Minibinder variants against a Xanthomonas DUF4279 protein

The target was a DUF4279 domain-containing protein from Xanthomonas. Its binding site consisted of two β-strands, whose backbones were available for pairing, and the short helix between them.

Target sequence: MTEDSYKISLRIWHPTSSSSTIVDEVGLKSNFLQSVGDRRKNPNGNELDGFYKQSYCTFSIAEKVCGCFVDGLNSALPLLKEKRDYFSQVRREGGRLDLFVGVFVESSSGFILKYVDMGALADLGIDLSVEFYI

Starting minibinder, 63 residues: MRLRARRAGIEFTAEAPELPGVPFEIEISMEGKDIIVNLRHLDRKALKGRRRISVRIIFRRIS

The structures and binding effects described here, however plausible, were all predicted and not measured.

In the starting model, binder residues 35 to 39 formed backbone hydrogen bonds with the target's Leu113, Phe111 and Ser109, while binder residues 51 to 57 paired with the target's Ile134, Phe132, Val130 and Leu128. The binder's Ala8, Ile10, Ile35 and Phe59 lay against the target helix. Each variant was made from, and compared with, the best design so far, called the template. All substitutions were in the binder.

The first variant had tyrosine in place of Ile53, a strand residue that paired with the backbone of target Phe132 and rested against target Ile134. Predicted binding was essentially unchanged, and the starting design remained the template. Tyrosine kept both interactions, which suggested that the position had room for a larger, aromatic side chain but gained little from it.

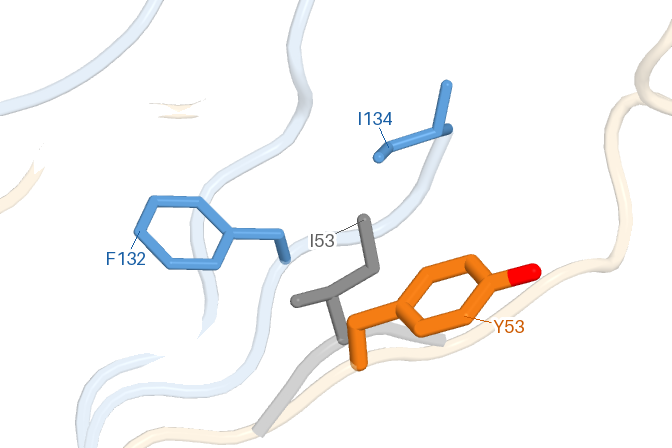
Tyrosine (orange) in place of Ile53 (gray), with target residues Phe132 and Ile134 (blue). Each close-up shows one of several predicted models, with close polar atoms joined by dashes; the text follows the consensus of the predictions, so the two can differ.

Valine was then tried in place of Arg51, which began the same strand and made a backbone hydrogen bond with target Ile134. This variant ranked higher and became the template. Val51 kept the bond, and the binder's Gly49 added another to the backbone of Ile134, while its Arg44 reached target Ser107. Valine favors strand conformations, so it may have steadied the end of the pairing.

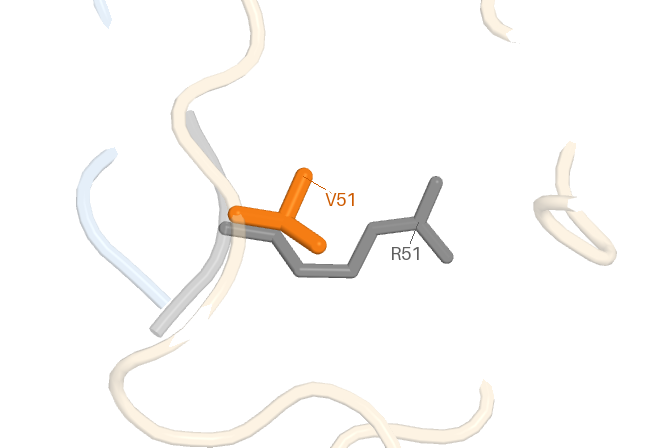
Valine in place of Arg51, with no target residue near enough to be drawn.

Next came isoleucine in place of His41, which sat at the end of the other pairing strand without a consistent target contact. The variant scored level with the template and was set aside. Ile41 touched target Ser107 and hydrogen-bonded through its backbone to target Ser108, but the binder's Arg44 lost its contacts with those same serines. The gain and loss may have canceled.

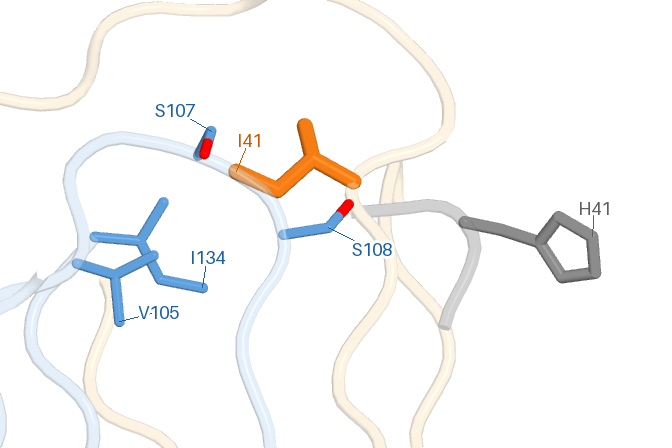
Isoleucine in place of His41 near target Val105, Ser107, Ser108 and Ile134, with the earlier binder superimposed on the new pose.

Another variant carried glutamine in place of Arg56, a strand residue that formed a salt bridge with target Asp127 but lay near the like charge of target Arg96. Predicted binding was about the same, so arginine stayed. Gln56 touched and hydrogen-bonded to target Ser129. Removing the charge took away an attraction and a repulsion together, probably with little net effect.

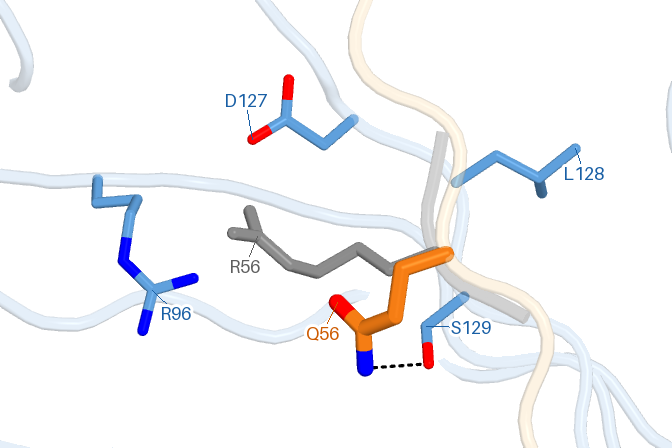
Glutamine in place of Arg56, with target Arg96, Asp127, Leu128 and Ser129.

Three substitutions were then combined: methionine in place of Ala8, leucine in place of Lys48 and histidine in place of Ile58. In the binder's loops, Ala8 had rested on target Tyr115 and hydrogen-bonded to it through its backbone, and Lys48 had grazed target Ile134. The strand residue Ile58 had lain against target Asp127. The variant ranked far lower and was dropped. It could not be placed reliably on the target, so its contacts offered no explanation. Crowding of the helix by methionine was one possibility, but no single substitution could be blamed.

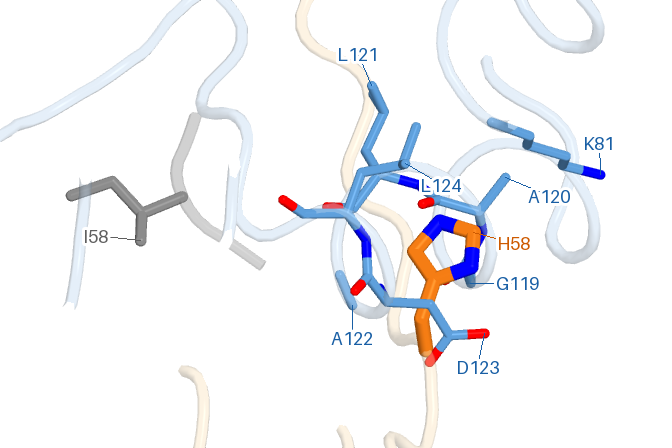
Histidine in place of Ile58, with the variant superimposed on the earlier pose and target Lys81, Gly119, Ala120, Leu121, Ala122, Asp123 and Leu124 drawn.

Near the binder's C-terminus, asparagine was put in place of Arg61, which had touched Gly119 and formed a salt bridge with Asp123 on the target helix. The substitution was predicted to weaken binding and was not kept. Asn61 made no lasting target contact, probably because the short, neutral side chain could neither reach the helix nor replace the charge pair.

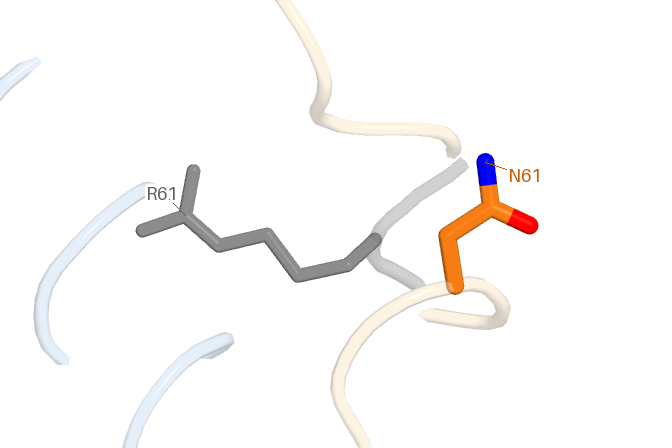
Asparagine in place of Arg61, with the earlier binder superimposed on the new pose and no target residue within drawing range.

The following variant had proline in place of Leu39, a strand residue that paired with the backbone of target Ser109 and leaned on both that serine and target Phe132. Predicted binding was roughly unchanged, and the template kept leucine. Proline, which has no amide hydrogen, lost the backbone bond but still touched both residues. The retained packing may have been enough this near the end of the strand.

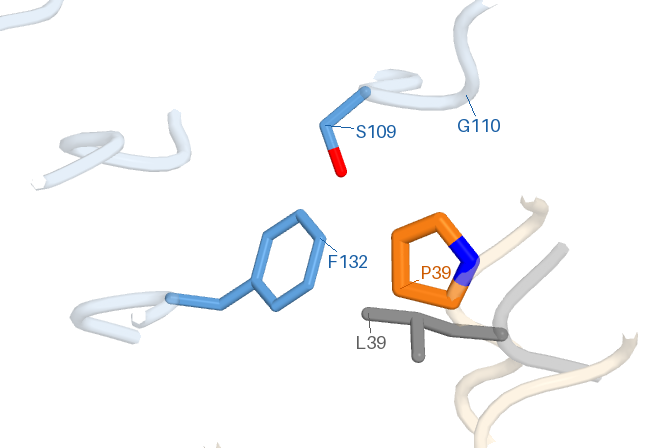
Proline in place of Leu39, with target Ser109, Gly110 and Phe132.

Alanine in place of Pro20, lysine in place of Asn38 and proline in place of Arg61 were tested together. The loop residue Pro20 had no regular target contact, the strand residue Asn38 only brushed target Ser109 and Gly110, and Arg61 met target Gly119 and Asp123. The combination scored below the template and was discarded. Ala20 and Lys38 behaved like their predecessors, whereas Pro61 lost hold of the helix, and the binder's Ala8 and Ile10 came away from target Tyr115. Given the asparagine result, position 61 was the likeliest cause, although it was not isolated here.

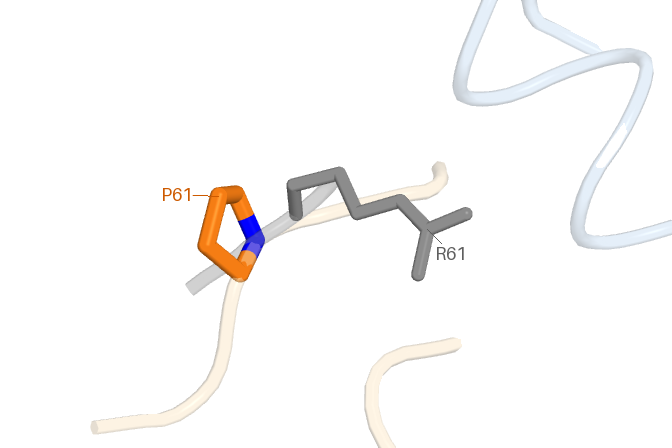
Proline in place of Arg61, with the earlier binder superimposed on the new pose and no target residue close enough to show.

The next variant altered one strand, with serine in place of Ile53, arginine in place of Ser54 and methionine in place of Arg60. In the template, Ile53 nestled against target Phe132 and Ile134, Ser54 hydrogen-bonded to target Glu131, and Arg60 formed a salt bridge with target Asp127. Predicted binding was reduced, and the template stood. Ser53 kept only the backbone pairing, Arg54 merely skimmed the target strand, and Met60 had no stable contact. Any of these losses, hydrophobic or polar, could have contributed.

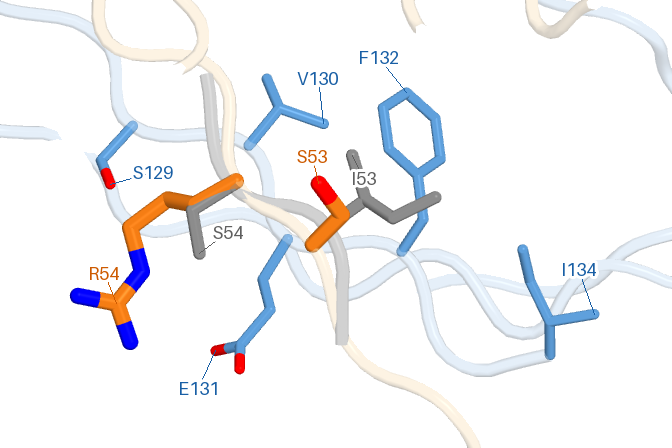
Serine in place of Ile53 and arginine in place of Ser54, with target Ser129, Val130, Glu131, Phe132 and Ile134.

Lysine in place of Ile35 and glutamate in place of Val37 were combined with tryptophan in place of Leu47. Ile35 and Val37 had paired with the backbones of target Leu113 and Phe111 and lain against target Met118 and Phe111, respectively. The loop residue Leu47 had just reached target Ile134. Predicted binding was greatly reduced, and the variant was rejected. No dependable model of the complex emerged. Burying charges against nonpolar side chains is costly, which offered a likely reason, though the tryptophan could also have played a part.

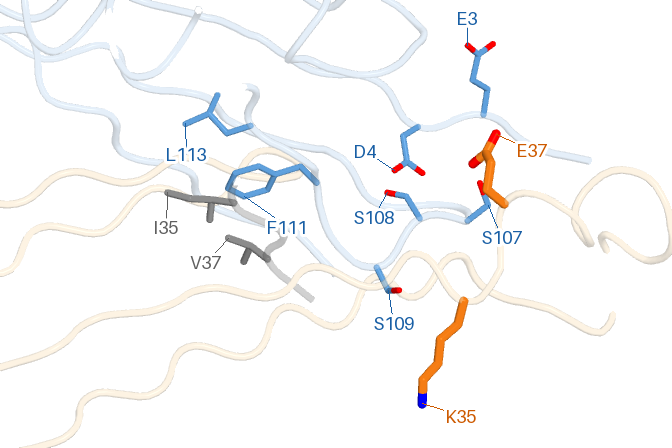
Lysine in place of Ile35 and glutamate in place of Val37, with the variant superimposed on the earlier pose and target Glu3, Asp4, Ser107, Ser108, Ser109, Phe111 and Leu113 drawn.

Tyrosine was also tried in place of Arg61, the partner of target Gly119 and Asp123. This variant ranked about even with the template, which kept arginine. Tyr61 gave up the salt bridge and settled against target Ala122. Read alongside asparagine and proline, this suggested that contact with the helix mattered here, and that either a charge pair or aromatic packing could supply it.

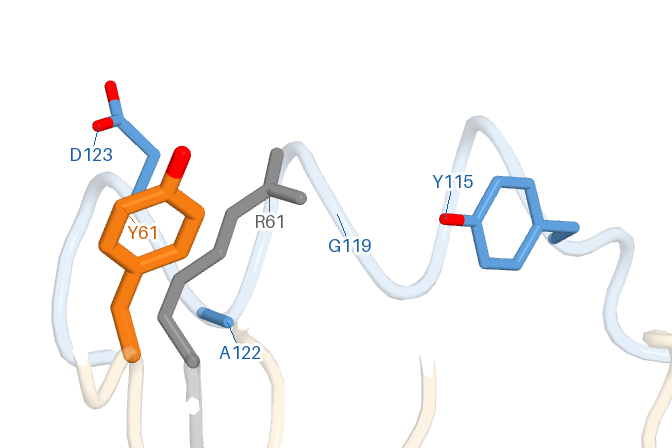
Tyrosine in place of Arg61, with target Tyr115, Gly119, Ala122 and Asp123.

A further variant had tyrosine in place of Ser54, the strand residue that hydrogen-bonded to target Glu131. Predicted binding was effectively unchanged, and serine was retained. Tyr54 made only glancing contact with target Ser129, Val130 and Glu131. The serine's hydrogen bond therefore appeared to contribute little.

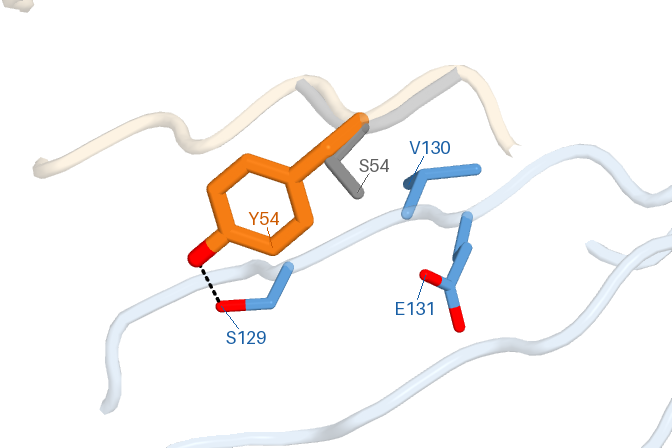
Tyrosine in place of Ser54, with target Ser129, Val130 and Glu131.

Farther along that strand, serine was put in place of Ile58, which had rested against target Asp127. Predicted binding was improved, and the variant became the template, now carrying Val51 and Ser58. The serine hardly reached Asp127, but the binder's neighboring Phe59 gained a contact with target Leu128. A small polar residue may have suited the nearby carboxylate better than a bulky hydrophobic one and let Phe59 settle closer.

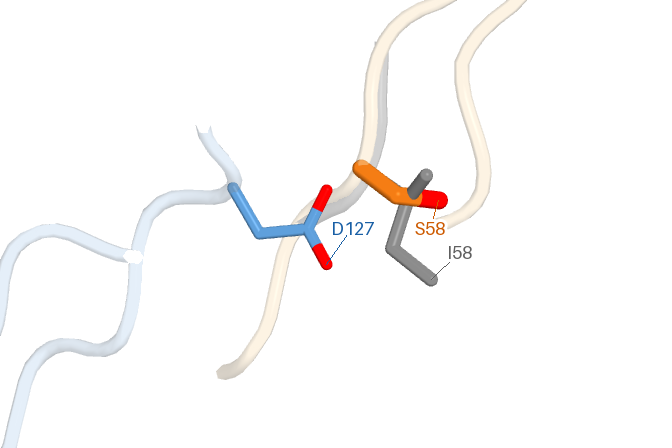
Serine in place of Ile58, with target Asp127.

Valine in place of Phe12, leucine in place of Phe24 and isoleucine in place of His41 were then introduced on three different strands. Phe12 had touched target Met118, while the other two had no persistent target contact. The variant scored above the template and replaced it. Val12 still met Met118, Leu24 and Ile41 both reached target Ile134, and Ile41 again engaged target Ser107 and Ser108. The binder's Leu39 also gained contact with Ile134 as its Leu42 lost it. A closer hydrophobic cluster around the target's last residue was a plausible reason. Ile41 alone had made no clear difference on an earlier template, so the gain could be assigned only to the set.

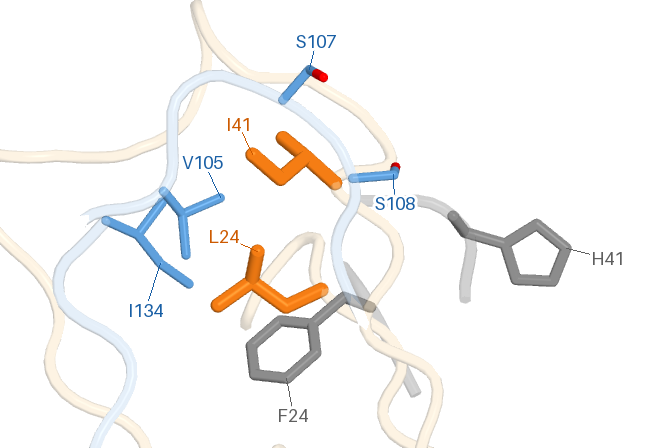
Isoleucine in place of His41 and leucine in place of Phe24 near target Val105, Ser107, Ser108 and Ile134, with the earlier binder superimposed on the new pose.

Arginine was next put in place of Leu47, a loop residue in light contact with target Ile134. The variant ranked lower, and leucine stayed. Arg47 had no settled contact, and nothing else changed at the interface, so the contacts did not explain the result.

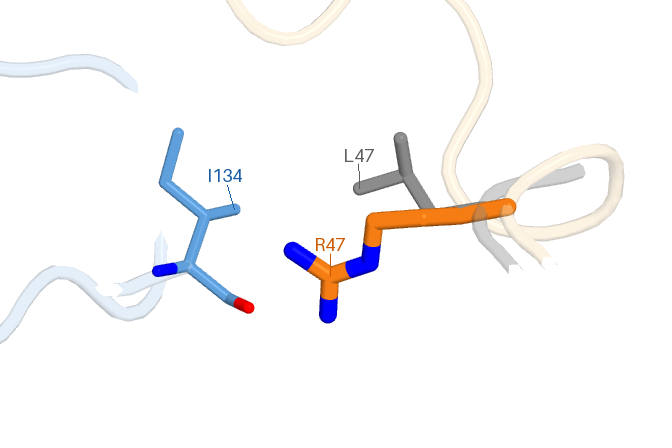
Arginine in place of Leu47, with target Ile134.

Isoleucine was tried in place of Ala8, the loop residue that sat against target Tyr115 and hydrogen-bonded to it through its backbone. This was predicted to weaken binding and was not carried forward. Ile8 touched more of the target helix, at Tyr115, Met118 and Gly119, but the hydrogen bond disappeared, and the binder's Ile10 and Val12 lost contact with Tyr115 and Met118, respectively. The larger side chain probably wedged its neighbors away, a reading consistent with the earlier variant containing Met8.

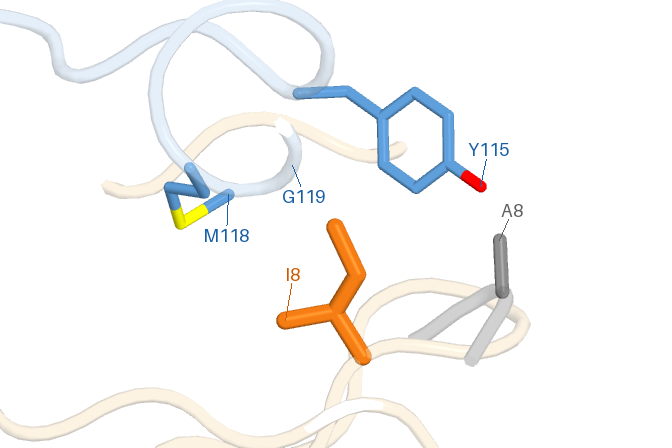
Isoleucine in place of Ala8 near target Tyr115, Met118 and Gly119, with the earlier binder superimposed on the new pose.

The best design overall carried Val12, Leu24, Ile41, Val51 and Ser58. It ranked far higher than the starting design, and its interface was predicted with confidence.

Final sequence: MRLRARRAGIEVTAEAPELPGVPLEIEISMEGKDIIVNLRILDRKALKGRVRISVRISFRRIS

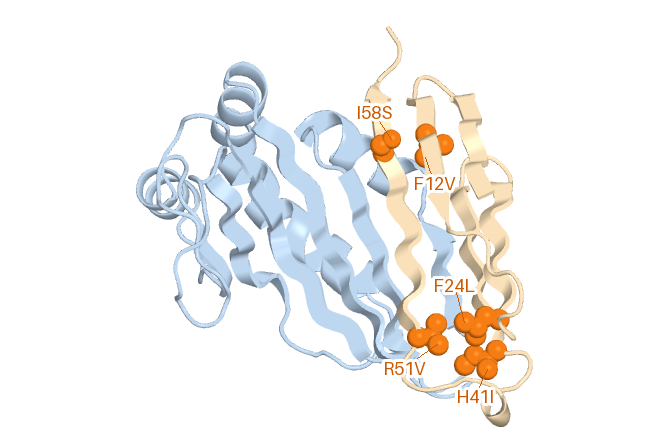
The whole final complex, with the target in pale blue, the binder in pale orange and the side chains that differ from the start as orange spheres.

Overall, the predictions favored a binder that paired with both target strands, through binder positions 35, 37 and 39 on one side and 51, 53, 55 and 57 on the other, and covered the surface between them with nonpolar side chains. The binder's Ile10, Val12, Ile35 and Phe59 surrounded target Met118, and its Val37 and Ile57 covered target Phe111. Aliphatic residues at binder positions 24, 39, 41 and 53 gathered around target Phe132 and Ile134, though proline was tolerated at 39 and tyrosine at 53.

At the binder's margins, the predictions favored a small residue at 8, strand-forming valine at 51, a small polar residue at 58, and a side chain at 61 long enough to reach the target helix, such as arginine or tyrosine. Positions 54 and 56 were more permissive. The predictions argued against bulk at 8, arginine at 47 and short side chains at 61. On the less direct evidence of combined substitutions, they also argued against charges at 35 and 37 and against giving up the packing at 53 together with the salt bridge at 60.